The target is the Wzt carbohydrate-binding domain-containing protein from Monoglobus pectinilyticus, possibly a single domain of it.

Target sequence: MESCVNPGNKAYSQKQRLTGALNHYGNHIGAIKNISIPKNGEFYLHENVRITVDVYISDDISLDSLGVSIALKDKFGLDLIVFQTDEPLHYGTNQINFCFENRLNSGKYTIAAGLENKNSLPITYYEYIEGAAEIKSIAPPQTFGLISAPCKIYVR

Starting minibinder: SVTVPARIGNRVTLKVSEIAERVRVTVTNANGQEVELIIRDLTGEQTIRPPGREIASVEVEEE

Co-folded model of the target and the binder:
Amino acid sequence: MESCVNPGNKAYSQKQRLTGALNHYGNHIGAIKNISIPKNGEFYLHENVRITVDVYISDDISLDSLGVSIALKDKFGLDLIVFQTDEPLHYGTNQINFCFENRLNSGKYTIAAGLENKNSLPITYYEYIEGAAEIKSIAPPQTFGLISAPCKIYVR
Amino acid sequence: SVTVPARIGNRVTLKVSEIAERVRVTVTNANGQEVELIIRDLTGEQTIRPPGREIASVEVEEE
């Protein structure tokens, strides 16, 4: 899998906090080693964004249904956009690149990162890091709504 | 003991009278999805922003 190396925050050992994290919980803290966001987290609306998450998976975690996710949250904690891996992960170091178009209107957003069992009931998070990073989105004035969606418009 | 004195939007405030070394928090979203988080070494009052969207209920259990 292609990876895009981004010199982001320094790596963290078990039980350490990532830069900018608000809260850090789970039953296997220390797996998520780093989250890297280019351009100090500042992006224009519609700009392509790459966020890289480094995860170390020890052999006491089952790979079945295991996923890595990031969630872009508004100021009230609501998940606006969630990206989650579909491909299987492997033991040892995984580098996950989330590549997407920024569709958020002007404002500040936090990013939570997670390592979870995608199919457990309830969904079990081995690790979940609130505020692992921040994004500031910059849209033109008079851009309305929270999220920009593609729309083909024509008048007759 | 661990209580939930406040919930505003998707922010949940947890409060503990003494140090709780391991707290299981189960969040049920409005669509019925359940998410489980383990919070370690909880002291005082902590506001969390769990995974998901509109929260319907929060259950806490000190382990």

Every structure and binding outcome here comes from computational prediction, not measurement.

Problem: Trial 1 applies R11->Y + R22->K to the starting binder, the initial baseline. The binder's R11 rests against target F76, and its R22 grazes target N27. Characterise the predicted binding outcome.

Solution: Essentially unchanged binding, so the baseline stays. Y11 still lies against F76 and hydrogen-bonds to the backbone of target K75, while K22 makes no lasting contact. Either arginine may be dispensable, or the effects may cancel.

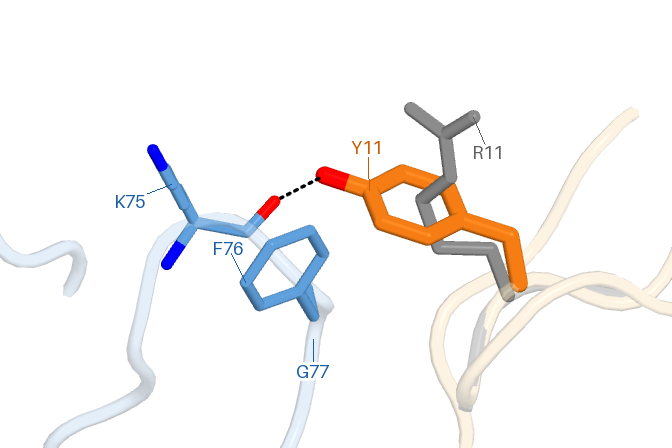
R11->Y beside target K75, F76 and G77, with the old side chain gray, the new one orange and target residues blue. Each close-up shows one of several predicted models, with close polar atoms joined by dashes; some don't hold up in repeat predictions, and the text doesn't count them.

Problem: Trial 2 makes I48->H in the binder's fifth strand, where isoleucine packs against target Y25. Describe the predicted binding consequence.

Solution: Decline. The mutation is dropped, and the variant has no reliable pose from which to read contacts. A polar imidazole probably suits the tyrosine ring less well than a branched hydrocarbon does.

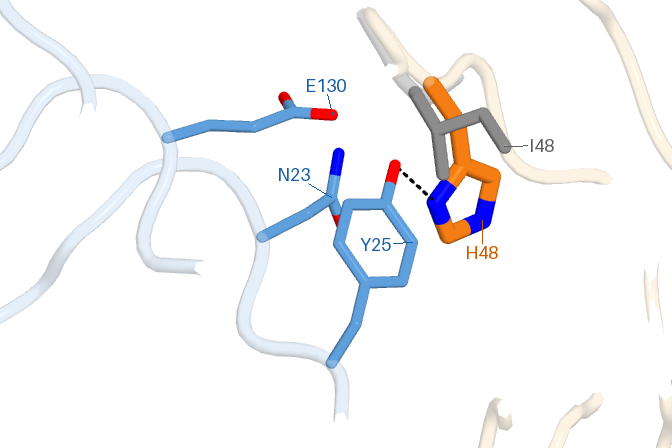
I48->H near target N23, Y25 and E130.

Problem: Trial 3 replaces the same isoleucine, still against target Y25, with I48->F. Is the binder expected to bind more or less avidly?

Solution: Less avidly, it seems, and the baseline stands. Again the pose is uncertain. Phenylalanine is hydrophobic too, so this position may need isoleucine's size and shape as well as its nonpolar character.

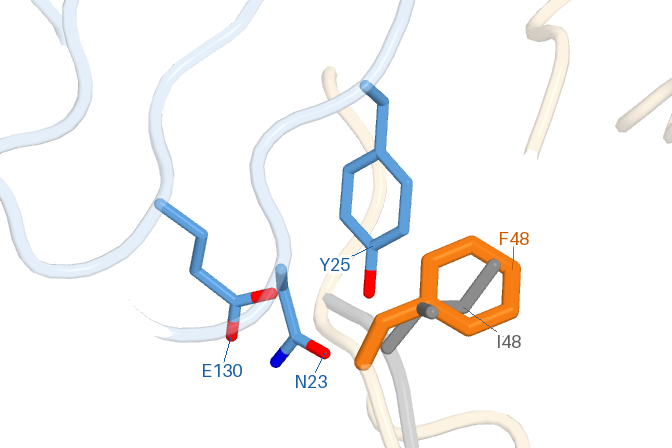
I48->F near target N23, Y25 and E130.

Problem: Trial 4 tries I8->L + N10->D. The binder's I8 brushes target F76, while its loop residue N10 shares a backbone hydrogen bond with F76 and touches target G77 and L78. Is the variant predicted to outperform the baseline?

Solution: No, it underperforms badly and is discarded. No dependable pose emerges. A negative charge may be unwelcome against this largely nonpolar stretch, though the leucine could also be responsible.

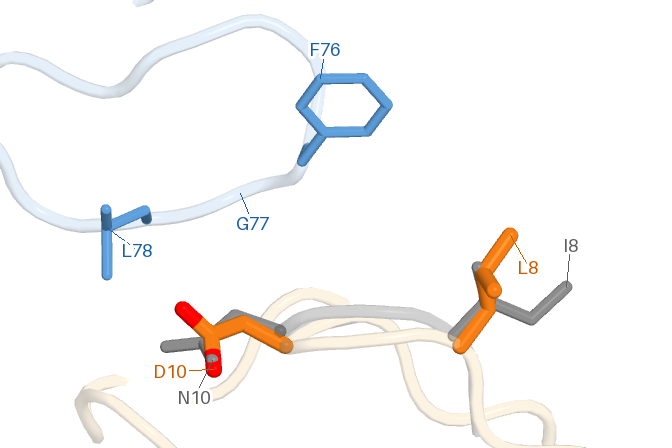
I8->L + N10->D overlaid on the baseline pose, beside target F76, G77 and L78.

Problem: Trial 5 makes R53->P in a binder loop, where arginine only skims target L78. Characterise the predicted binding outcome.

Solution: Greatly improved binding, and this becomes the baseline. P53 hardly reaches L78 either, and binder G52 even loses its backbone-to-backbone hydrogen bond with target D79. The contacts do not explain the gain. Proline restricts backbone rotation, so it may hold the loop in a shape ready for binding.

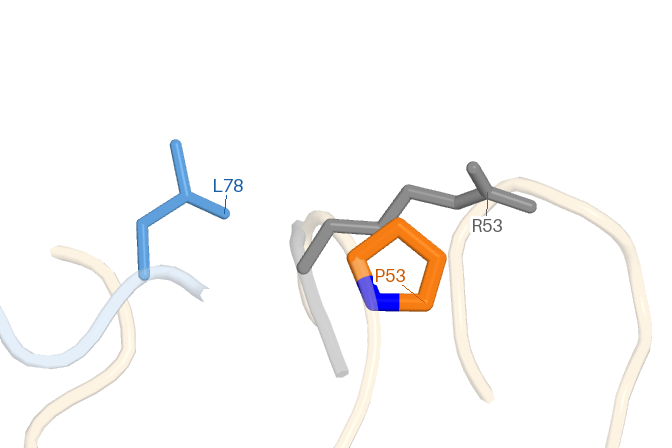
R53->P next to target L78.

Problem: Trial 6 tries G52->A + P53->R. The binder's G52 hydrogen-bonds through its backbone to target D79, and its P53 lightly touches target L78. Sum up the predicted consequence.

Solution: Decline. It is steep, no trustworthy pose remains, and neither mutation is kept. Undoing the proline could account for much of it. The starting binder had a pose with R53, however, so alanine may also disturb a turn that needs glycine.

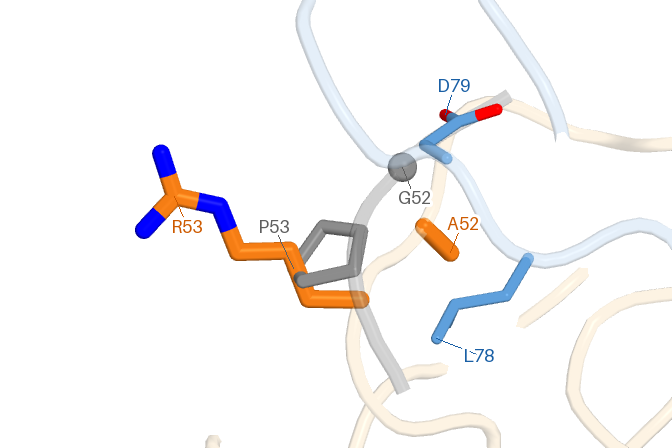
G52->A + P53->R near target L78 and D79.

Problem: Trial 7 puts L37->F + I39->F into the binder's fourth strand. L37 sits against target Y25 and Y125, and I39 against Y25. Is binding modelled as more or less avid?

Solution: Far less avid, it seems, so the baseline holds. F37 additionally reaches target Y128 and F39 stays on Y25, but binder I38 loses its backbone hydrogen bond with target G26. The added rings may together crowd Y25 and lift the strand away.

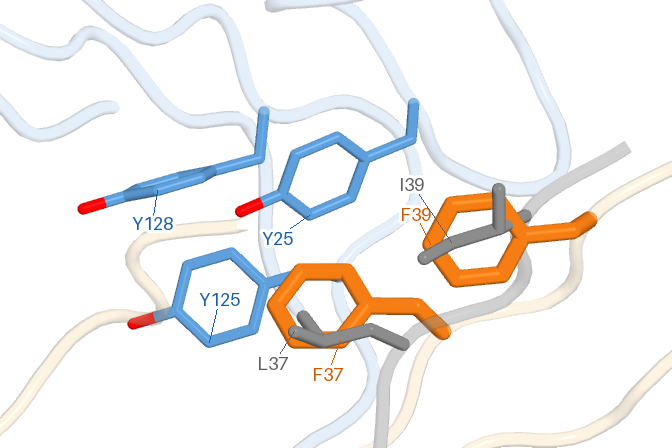
L37->F + I39->F among target Y25, Y125 and Y128.

Problem: Trial 8 makes P53->N, replacing the binder proline that just brushes target L78. Does the prediction put this variant ahead of the baseline?

Solution: No, it falls behind, and proline stays. N53 packs against target L78 and D79 and hydrogen-bonds to the D79 backbone, while binder I38 loses touch with target N27. Proline beats both asparagine and arginine, suggesting that loop shape matters more here than direct contact.

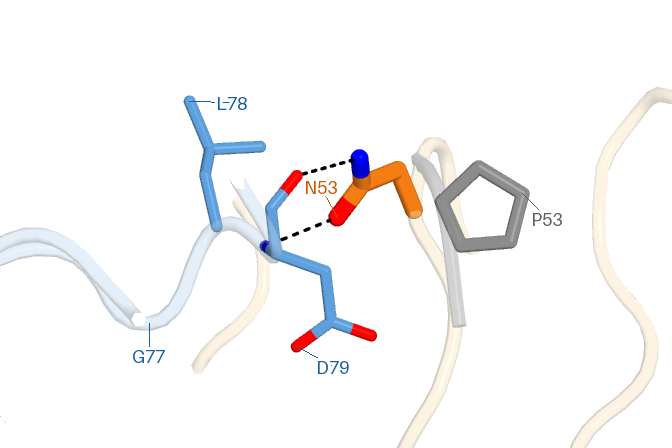
P53->N beside target G77, L78 and D79.

Problem: Trial 9 tries Q46->R + R49->F. The binder's Q46 hydrogen-bonds to target N23. Its R49 forms a salt bridge with target E130, touches target K73 and G77, and hydrogen-bonds through its backbone to K73 and E130. Characterise the predicted outcome.

Solution: Impaired binding, so both are dropped. R46 only grazes N23 and target Y25. F49 keeps the backbone bonds and reaches target F76, but cannot form a salt bridge, and the binder's N10 and R11 lose their hold on F76. Lost polar pairing at either mutated position could be the cause.

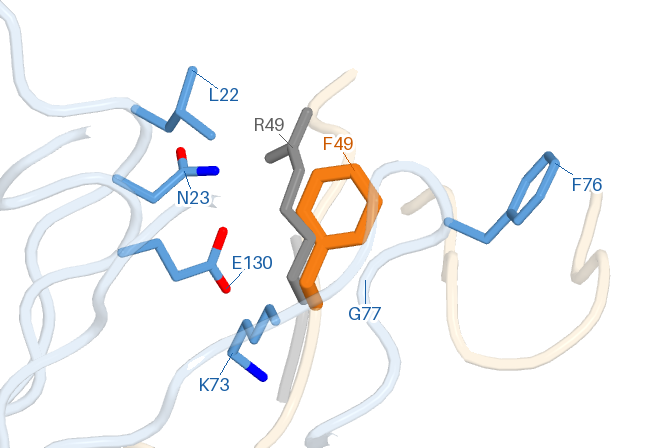
R49->F among target K73, F76, G77 and E130.

Problem: Trial 10 tries E34->L + I48->N. The binder's E34 touches target P122 and pairs its backbone with target I123, while its I48 leans on target Y25. Which word describes the predicted consequence?

Solution: Decline. The drop is large, the pose is unresolved and the baseline stays. Polar asparagine probably covers Y25 poorly, consistent with the earlier trials at position 48, but the share due to E34->L is unknown.

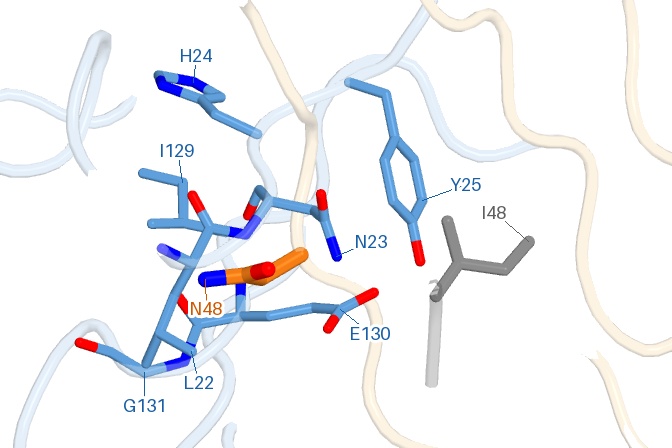
I48->N overlaid on the baseline pose, near target N23, Y25 and E130.

Problem: Trial 11 tries T26->I + L37->F. The binder's T26, in its third strand, has no lasting target contact, and its L37 lies against target Y25 and Y125. Is the binder expected to bind more or less avidly?

Solution: Much more avidly, it seems, and both mutations join P53 in the baseline. I26 stays clear of the target, and F37 rests on Y25 alone. Binder E36 gains a hydrogen bond to target T124 and a backbone pairing with Y125. Isoleucine may steady the binder's sheet, or phenylalanine may seat the strand better, and their contributions cannot be separated. The contrast with trial 7 casts suspicion on I39->F.

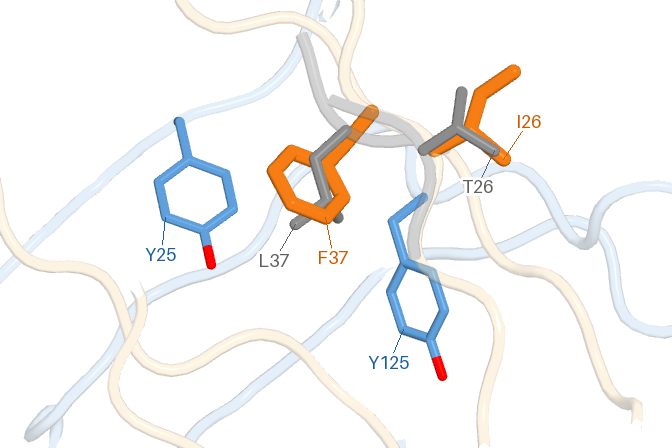
T26->I + L37->F, with target Y25 and Y125.

Problem: Trial 12 makes E36->F in the binder's fourth strand. The glutamate touches target P122, hydrogen-bonds to target T124 and pairs its backbone with target I123 and Y125. Is the variant predicted to outperform the baseline?

Solution: No, it underperforms by a wide margin and is set aside. The model cannot place it with confidence. A phenyl ring cannot replace the bond to T124, and its bulk may hinder strand pairing.

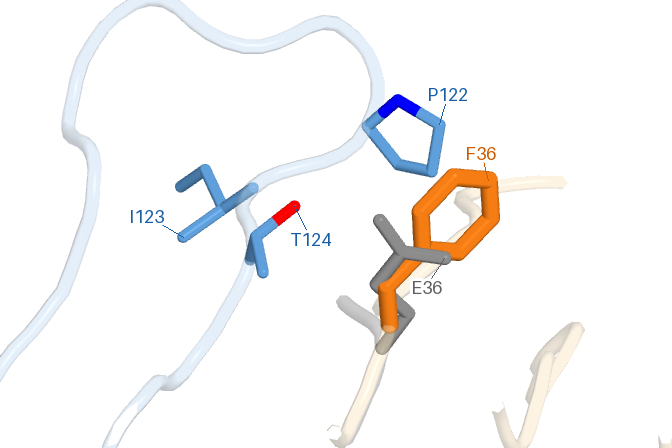
E36->F alongside target P122, I123 and T124.

Problem: Trial 13 makes E36->R, replacing the same binder glutamate that bonds to target T124 and pairs with the neighbouring backbone. Characterise the predicted binding outcome.

Solution: Severely impaired binding, so E36 remains. This variant also lacks a reliable pose. Arginine is polar, but it is longer, oppositely charged and a hydrogen-bond donor, which suggests that the site prefers an acceptor with glutamate's reach.

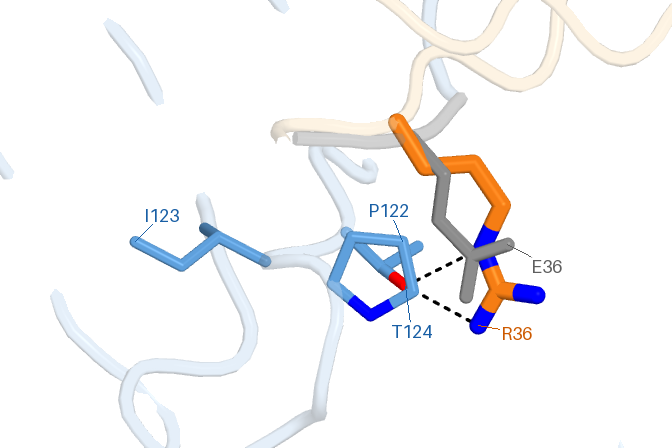
E36->R alongside target P122, I123 and T124.

Problem: Trial 14 tries R11->L + V35->Y. The binder's R11 now meets target F76 through both packing and a backbone hydrogen bond, and its V35 rests on target Y125. Give the predicted consequence.

Solution: Decline. Neither mutation is kept. L11 and Y35 retain those contacts, while binder R49 trades contact with target G77 for target L22. The contacts offer no clear explanation, though tyrosine may be too bulky in valine's place.

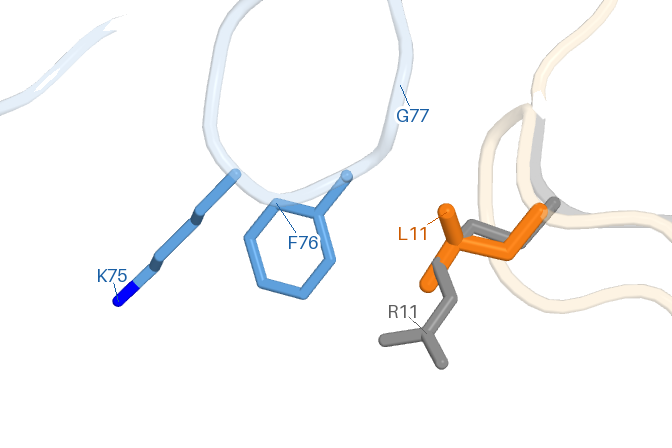
R11->L beside target K75, F76 and G77.

Problem: Trial 15 makes F37->G, where the binder's phenylalanine lies against target Y25. Is binding expected to be more or less avid?

Solution: Far less avid, it seems, and F37 stays. No credible pose is found. Glycine offers no side chain to cover Y25, and its flexibility probably loosens the strand that pairs with the target.

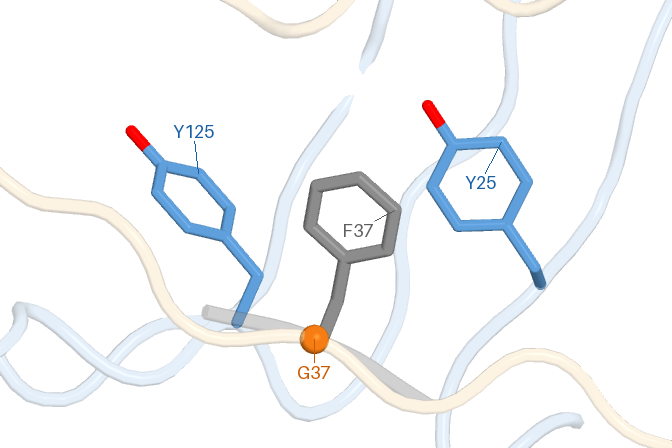
F37->G overlaid on the baseline pose, with target Y25 and Y125.

Problem: Trial 16 tries R11->H + R49->D. The binder's R11 packs and backbone-pairs with target F76, and its R49 holds the salt bridge to target E130. Does the variant outperform the baseline in the prediction?

Solution: No, it trails far behind and is dropped. H11 still touches F76, but hydrogen-bonds to the backbone of target K75 instead. D49 keeps its backbone bonds yet puts a negative charge beside E130, and the binder's Q33, E36 and I38 lose some packing. Repulsion is the likeliest cause, although histidine may contribute.

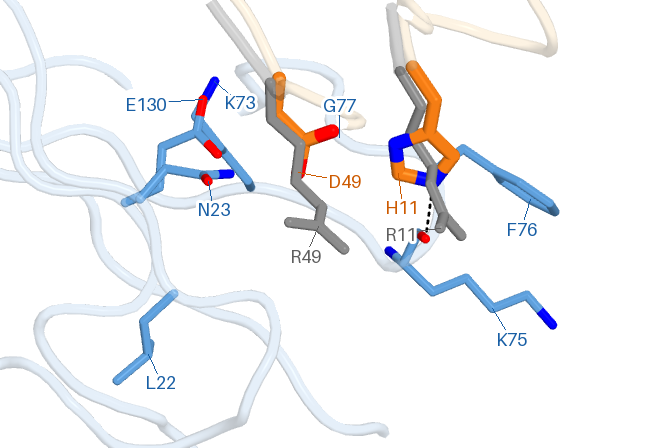
R11->H + R49->D near target K73, K75, F76 and E130.

Problem: Trial 17 applies I48->H to the current baseline, where the binder's isoleucine still packs against target Y25. Characterise the predicted binding outcome.

Solution: Greatly impaired binding, so I48 is retained. This time a pose is available: H48 touches target N23 and hydrogen-bonds to Y25. However, binder Q46 loses its bond to N23, and binder E36 its bond to target T124. Accommodating the ring appears to unsettle the wider interface.

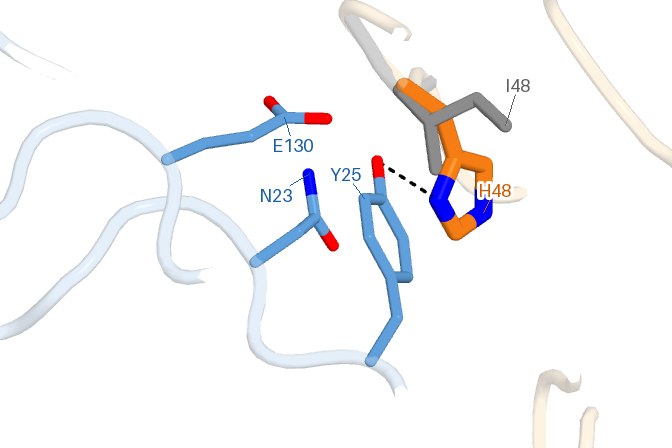
I48->H near target N23, Y25 and E130.

Problem: Trial 18 tries E36->S + F37->L. The binder's E36 hydrogen-bonds to target T124 and backbone-pairs with target I123 and Y125, while its F37 rests on target Y25. Describe the predicted consequence.

Solution: Decline. It is large, and the baseline stays. S36 preserves the backbone pairing but loses T124, probably because serine is too short. L37 touches Y125 instead of Y25. Either loss could be responsible.

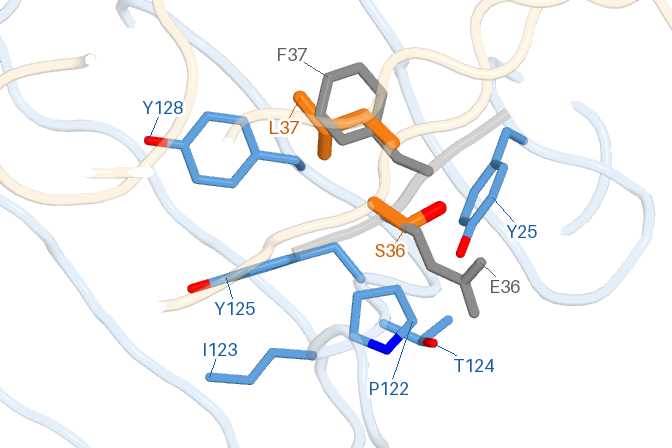
E36->S + F37->L among target Y25, I123, T124 and Y125.

The best design overall comes from trial 11. It carries T26->I + L37->F + R53->P, has a confidently modelled interface and is predicted to bind far better than the starting binder.

Final sequence: SVTVPARIGNRVTLKVSEIAERVRVIVTNANGQEVEFIIRDLTGEQTIRPPGPEIASVEVEEE

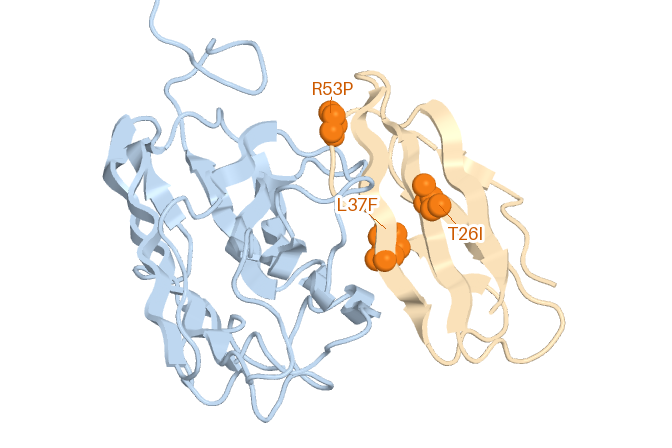
The final complex, with the target pale blue, the binder pale orange and side chains that differ from the start as orange spheres.

Against this target, the predictions favor a binder strand whose backbone pairs with target I123, Y125 and G26, through binder positions 34, 36 and 38. Position 36 does best with glutamate, which also reaches target T124. Target Y25 wants well-fitted nonpolar cover from the binder's F37, I39 and I48, with binder V35 against target Y125.

Around this core, the favored design pairs binder R49 with target E130, binder Q46 with target N23, and the backbones of binder N10 and R11 with target F76. The binder's G52 and P53 probably shape the loop, and its I26 may support the fold.

The predictions disfavor polar or aromatic replacements for binder I48, glycine at 37, and phenylalanine or arginine at 36. Evidence from paired mutations also argues against acidic residues at binder positions 10 and 49, and against phenylalanine at both 37 and 39. Extra contacts seem to be worth little when they disturb those already holding the interface together.